# Minibinder design against gluconokinase

Gluconokinase is the enzyme that phosphorylates gluconate, and the target here may be just one domain of it. The site is a largely hydrophobic surface formed by its first strand, the loop that follows and the flanking helices.

Target sequence: MIIILMGVAGSGKTTIGQALATALGWPFYDGDDFHPPANIDKMTRGIPLTDADRDPWLRAIHAHMTALTQRQQPAVVACSALKQMYREP

Starting binder, 89 residues: DPIFDLILKIILKELKKQYGNSKIEVKELKRRKNALFARVKIDGEYIYIAMFRLKNGIYLIIYEKIPEDEEVDIEESEKEAEEVDKFLN

Folding the sequences together gives this model.
Amino acid sequence: MIIILMGVAGSGKTTIGQALATALGWPFYDGDDFHPPANIDKMTRGIPLTDADRDPWLRAIHAHMTALTQRQQPAVVACSALKQMYREP
Amino acid sequence: DPIFDLILKIILKELKKQYGNSKIEVKELKRRKNALFARVKIDGEYIYIAMFRLKNGIYLIIYEKIPEDEEVDIEESEKEAEEVDKFLN
């Protein structure tokens, strides 16, 4: 079973996701951890990401969550990155 | 569904901790077979918690710092979770 944490506003969302995972004894995954190295390098240097930069990031999140679902691995996943998909009209 | 009550209990415990162990008032609680909705008040702030069991897991949405007279559209929250669930297919 996977718990997908979405739509958390404010400063506490990672803490809530981590607390939930800890209490259940499940791994916790933050969507930001799925950035390819090139995006991480840009963000470290303060260079803004483009839509082209974000595409492989979103695909990596999709692949990871699909793999967890297929093997029925319990986890808590913070999907703040998926909010970016619907925030742009 | 007992998993929803467990998840809610963990979230409320973590929120209580973040708010200096203030009392939690559950102002509204709605249960359905595949969903749970809670509106809680803690330390003068309102928080909405929504959970939906869908094909790929349980989708958890938390809205913090909601004004007292503002309603969260539960049907819109469910649609957002369904969009993410489709993305994982």

At the start, the binder's strand 4 pairs with the target's first strand. Binder helix 1 lies against target I16, A19, L20, A23 and L24, and helix 2 against target H62, M65, L82, M85 and Y86.

All structures and binding effects here are model predictions, and experiments might show otherwise. Each mutant carries substitutions in the binder and is compared with the template, the best design up to that point.

## E14D, Q18H, I61Q and L88I

Predicted binding is about the same with E14D, Q18H, I61Q and L88I, so the template stays. The shorter D14 keeps target A19 but loses I16, and Q61 only grazes target M6. Meanwhile H18 settles against target T15, and I88 adds target I4 to its contact with M65. These gains and losses may cancel.

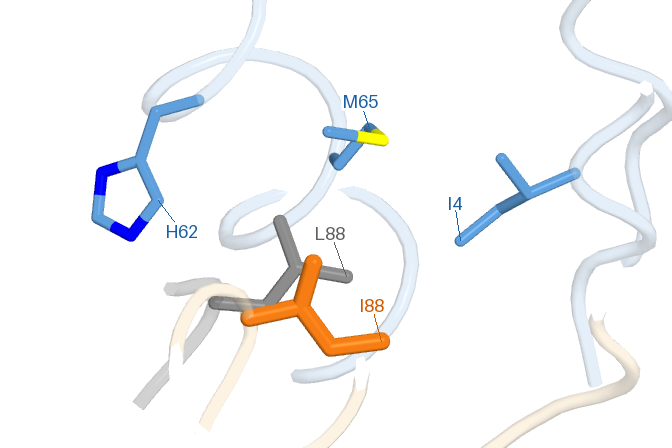
L88I beside target I4, H62 and M65, with the old side chain in gray, the new one in orange and target residues in blue. These views use one predicted model apiece and draw its polar contacts as dashes; some don't hold up in repeat predictions, and the text doesn't count them.

## I10E and E14Y

The I10E and E14Y mutant comes out level in the prediction and is not kept. On helix 1, E10 still touches target L20 and A23 but loses L24, while Y14 trades target A19 for T15 and retains I16. Glutamate's methylene groups may stand in for some of isoleucine's packing.

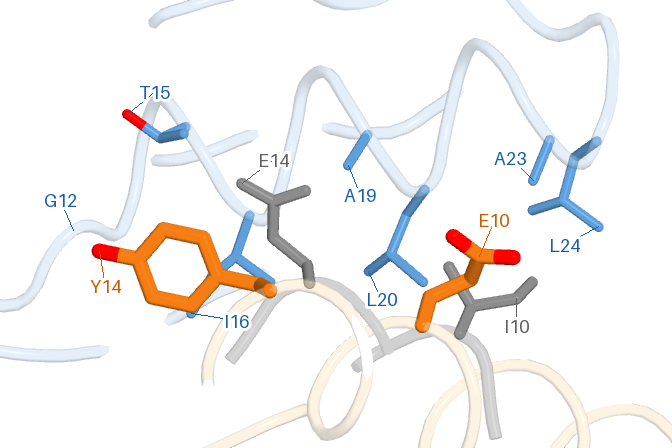
I10E and E14Y with target G12, T15, I16, A19, L20, A23 and L24.

## V84I

V84I makes no real difference to predicted binding and is set aside. Both side chains sit on helix 2 against target M6 and L82, so the extra carbon finds no new partner.

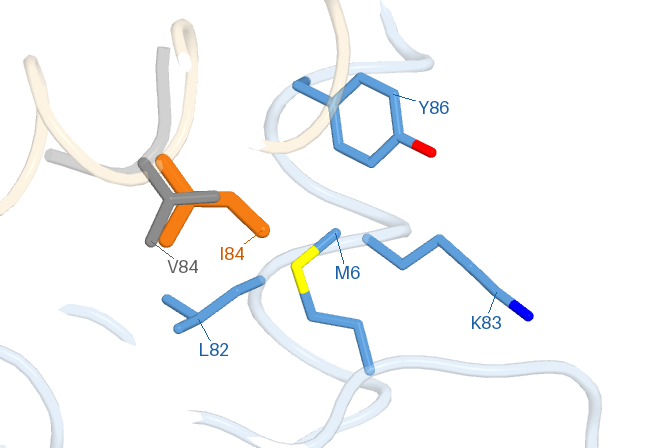
V84I with target M6, L82, K83 and Y86.

## L60I

With L60I, the prediction is essentially unchanged, and the template stands. This strand 4 residue keeps its packing against target I3 and L5 and its backbone hydrogen bonds to I4 and M6. In this setting either isomer appears to serve.

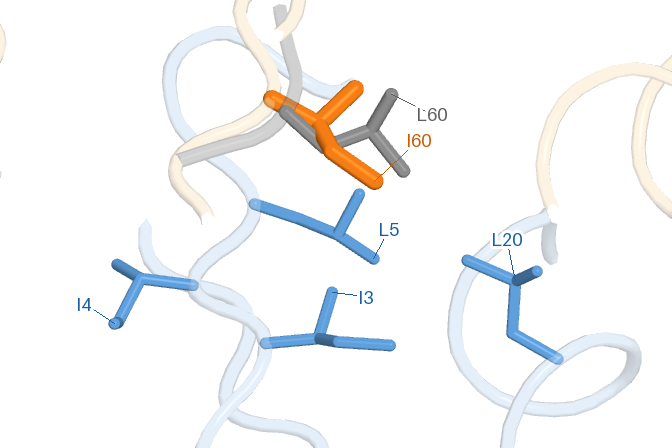
L60I with target I3, I4, L5 and L20.

## E80Y and F87W

Predicted binding is stronger with E80Y and F87W, and this mutant becomes the template. On helix 2, E80 touches only target Y86, whereas Y80 also covers M6 and L82 and hydrogen-bonds to the backbone of L82 and K83. W87 keeps target H62 and L82 and exchanges M85 for I61. Large aromatics that can also donate hydrogen bonds plausibly suit this mix of nonpolar side chains and accessible backbone, though the two effects cannot be separated.

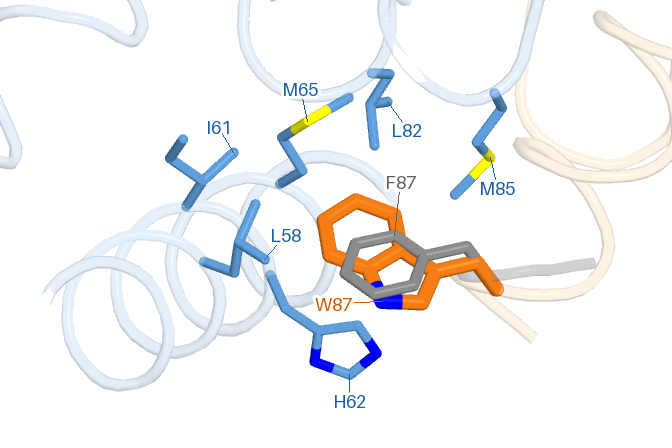
F87W with target L58, I61, H62, M65, L82 and M85.

## I7V, L60I, I62E and W87L

The mutant with I7V, L60I, I62E and W87L comes out behind in the prediction and is dropped. The binder shifts, and its residues 58 and 60 lose their backbone pairing with the target strand. V7 loses target I3, and L87 gives up target I61, H62 and L82 for Y86. E62 forms salt bridges with target K83 and R87 in place of packing on L5, V8 and I16. The new charge pairs do not seem to repay these losses.

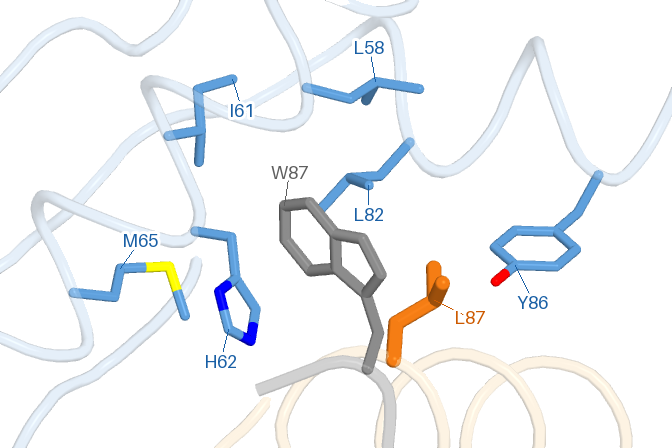
W87L with target L58, I61, H62, M65, L82 and Y86.

## Q18L and I61V

Q18L with I61V is expected to bind about as well as the template, which remains. On helix 1, L18 turns a glancing contact with target T15 into packing, while the smaller V61 on strand 4 draws back from target M6.

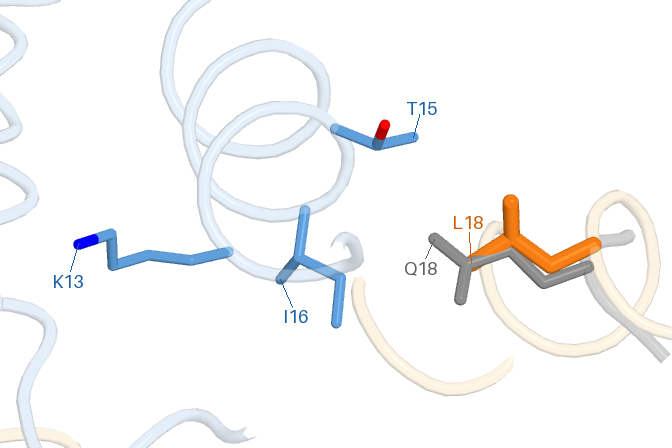
Q18L with target K13, T15 and I16.

## Q18S

Q18S also leaves predicted binding about where it is, and is not adopted. Glutamine only brushes target T15 and I16, and serine makes no lasting contact. Together with the histidine and leucine mutants, this suggests that binder position 18 contributes little.

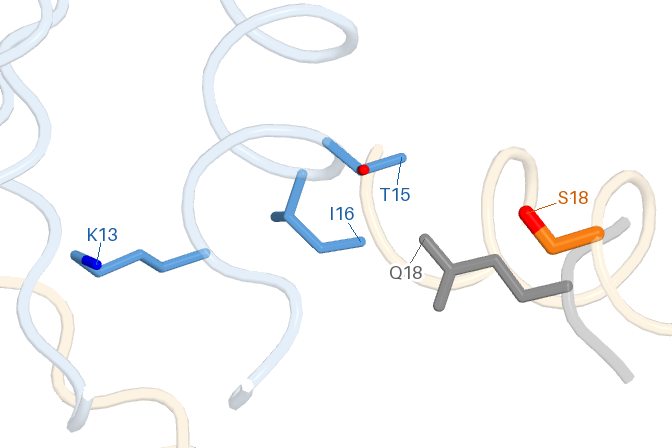
Q18S with target K13, T15 and I16.

## G57D

G57D comes out ahead in the prediction and is the new template. In the loop before strand 4, glycine hardly reaches target I2 and I4. Aspartate packs on target M1, hydrogen-bonds to its backbone and pairs main chain to main chain with I2, a bond previously made by binder I58. The binder shifts, bringing its I11 and L15 onto target I16 and taking its I7 off target L20. Anchoring the end of the target strand may explain the gain, as may the repositioning.

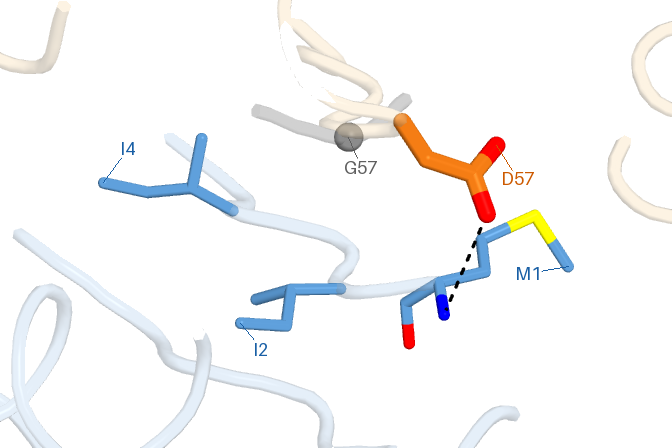
G57D with target M1, I2 and I4.

## K79E

K79E is expected to be a weaker binder, so the template is retained. On helix 2, lysine has no stable target contact and glutamate merely skims Y86, which does little to explain the result. The binder does move, however, with its D57 leaving target M1 and its L15 leaving target I16.

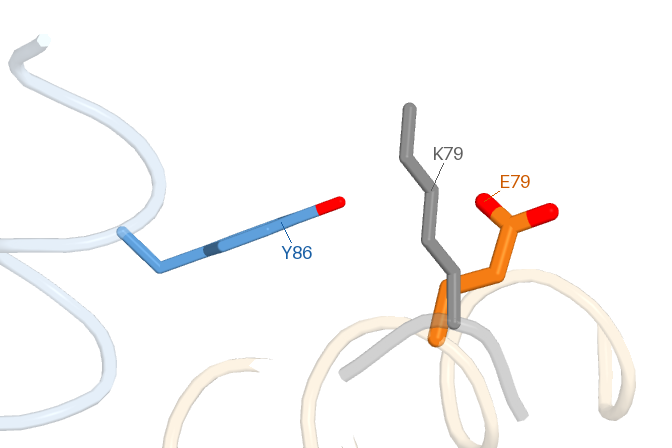
K79E with target Y86.

## I11V, E64L, D69N and K79E

Combining I11V, E64L, D69N and K79E gives stronger predicted binding, and all four enter the template. V11 touches target L20 as well as I16. On strand 4, E64 only grazes target G7 and V8, whereas L64 rests on Y86, a natural partner for a nonpolar side chain. N69 stays clear of the target, and E79 just brushes K83. Binder E76 also gains target M85, and binder S77 a hydrogen bond to target Y86.

No single substitution can be credited. K79E, unfavorable alone, is either outweighed or behaves differently in this company.

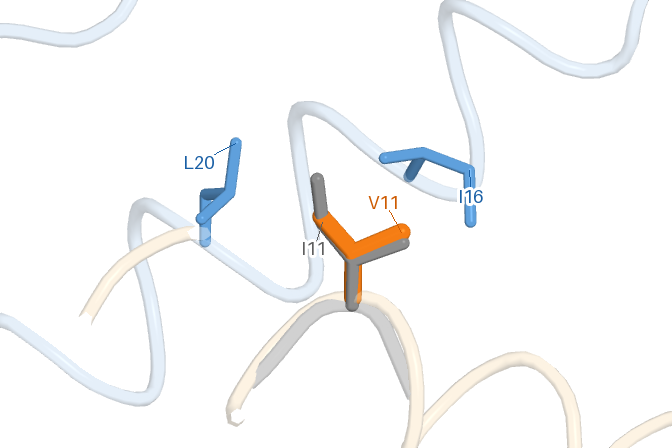
I11V with target I16 and L20.

## I61K

Predicted binding is far weaker with I61K, and the mutant is discarded. By now strand 4 has slid by one residue, so binder I61 holds the place L60 had at the start, packed on target I3 and L5 and backbone-paired with I4 and M6. Lysine loses this arrangement and lies on target M6 and G7, near the like charge of K83, as the binder shifts. A charge probably suits this nonpolar slot poorly. The earlier tolerance of glutamine and valine applies to a register in which position 61 has a lesser role.

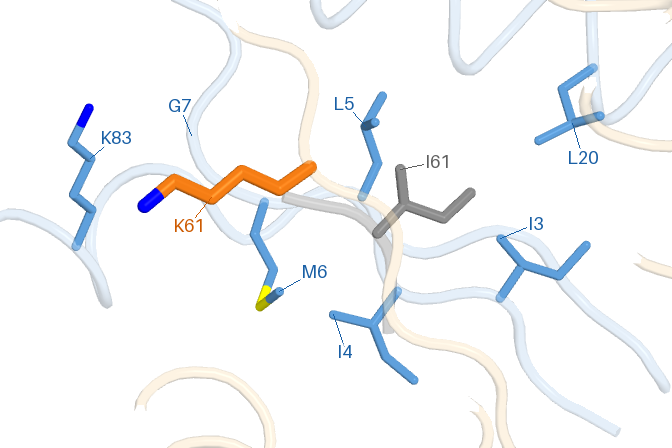
I61K with target I3, I4, L5, M6, G7, L20 and K83.

## D57G, L60G, Y63W and W87F

Together, D57G, L60G, Y63W and W87F come out behind in the prediction and are not carried forward. G57 keeps the backbone bond to target I2 but loses M1, and G60 has no side chain to cover target I4 and M6. On strand 4, W63 gains a hydrogen bond to the backbone of target S11 but loses G12. F87 touches target L58 and H62 while giving up I4, I61 and L82. Lost packing at several positions is a likely cause.

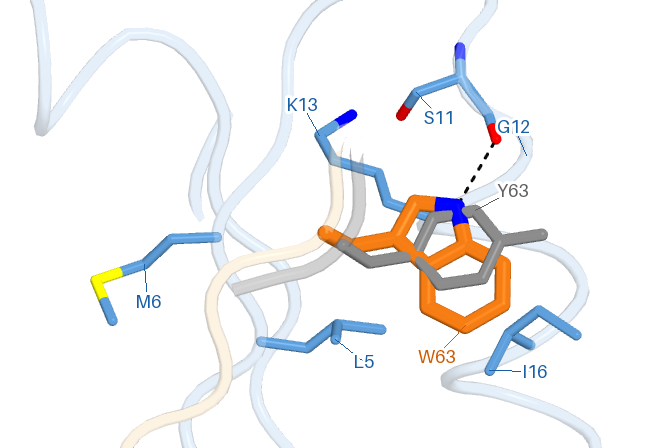
Y63W with target L5, M6, S11, G12, K13 and I16.

## L15Q, D57F, I58Q and Y80M

The L15Q, D57F, I58Q and Y80M mutant is expected to be a weaker binder, leaving the template in place. Q15 still touches target I16, but F57 loses target M1, and Q58 exchanges packing on target M65 for a hydrogen bond to T69. M80 keeps target L82 and Y86 but loses M6, K83 and the hydrogen bond to the L82 backbone. Any of these changes could contribute.

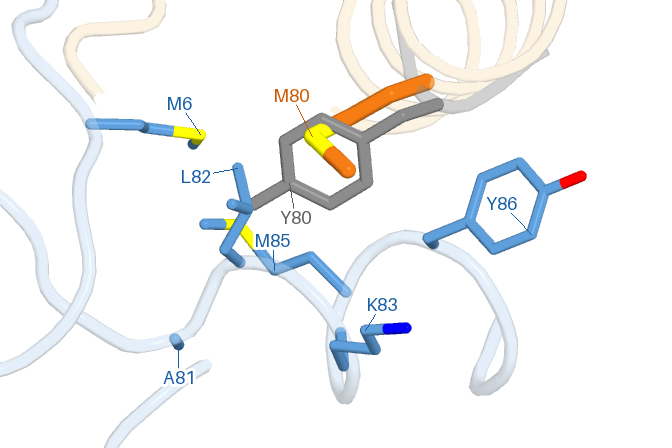
Y80M with target M6, A81, L82, K83, M85 and Y86.

## L64S

L64S falls far behind in the prediction and is rejected. Leucine packs against target Y86, whereas the small, polar serine makes only a faint contact with A9. The binder shifts, pulling its V11 off target L20 and its D57 off target M1. This suggests that L64 helps hold the template's whole arrangement in place.

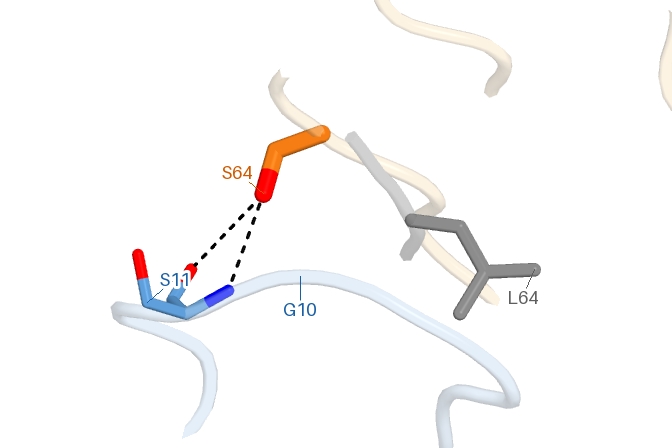
L64S with target G10 and S11, the old binder laid onto the new pose.

## I10T, L15F, K65Q and E79I

Predicted binding is weaker with I10T, L15F, K65Q and E79I, and the template is unchanged. T10 keeps target L20 and gains A19 but loses A23 and L24, while F15 stays on target I16. Q65 and I79 lose faint contacts with the target's G10–S11 loop and K83, respectively. Helix 2 also loses its contact with target M85 and a hydrogen bond to Y86. The contacts do not single out a cause.

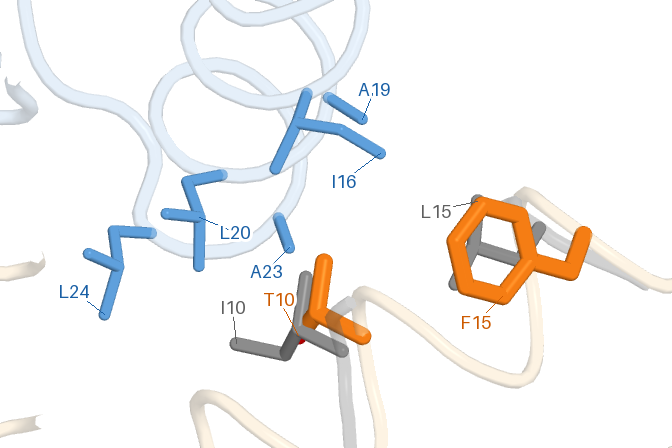
I10T and L15F with target I16, A19, L20, A23 and L24.

## The final design

The best design carries I11V, G57D, E64L, D69N, K79E, E80Y and F87W. Its predicted binding is far stronger than that of the starting binder, and its interface is modelled with confidence.

Final sequence: DPIFDLILKIVLKELKKQYGNSKIEVKELKRRKNALFARVKIDGEYIYIAMFRLKNDIYLIIYLKIPENEEVDIEESEEYAEEVDKWLN

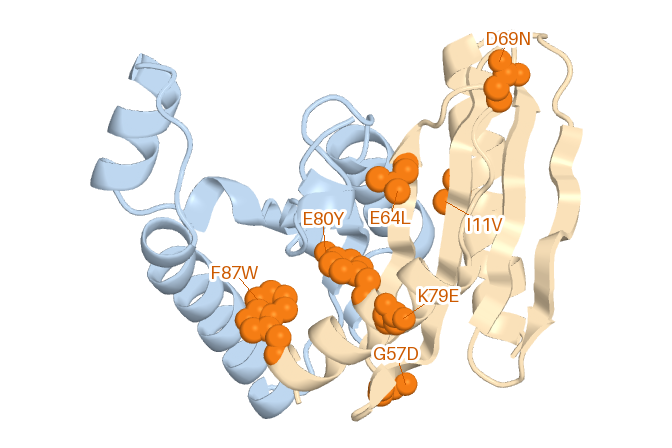
The final complex, with the target in pale blue, the binder in pale orange and side chains that differ from the start as orange spheres.

## What this target wants

The predictions favor a binder strand paired along target I2, I4 and M6, here through binder D57, Y59, I61 and Y63. In this register they favor a branched hydrophobic residue at binder position 61, facing target I3 and L5. Aspartate at binder position 57, bonded to the backbone of target M1, is preferred over glycine, and leucine at position 64, against target Y86, is strongly preferred over serine.

On helix 2, the predictions favor the aromatic pair Y80 and W87, the first spanning target M6, L82, K83 and Y86 and the second target I4, L58, I61 and L82. Helix 1 covers target I16, L20, A23 and L24 with nonpolar residues at positions 10, 11 and 15. Binder position 18 appears permissive, and position 84 accepts valine or isoleucine.

The substitutions most clearly disfavored are lysine at binder position 61 and serine at 64. Mutants that shrink position 80 or 87 also have weaker predicted binding, though always alongside other substitutions, and new salt bridges to target K83 do not rescue those that form them.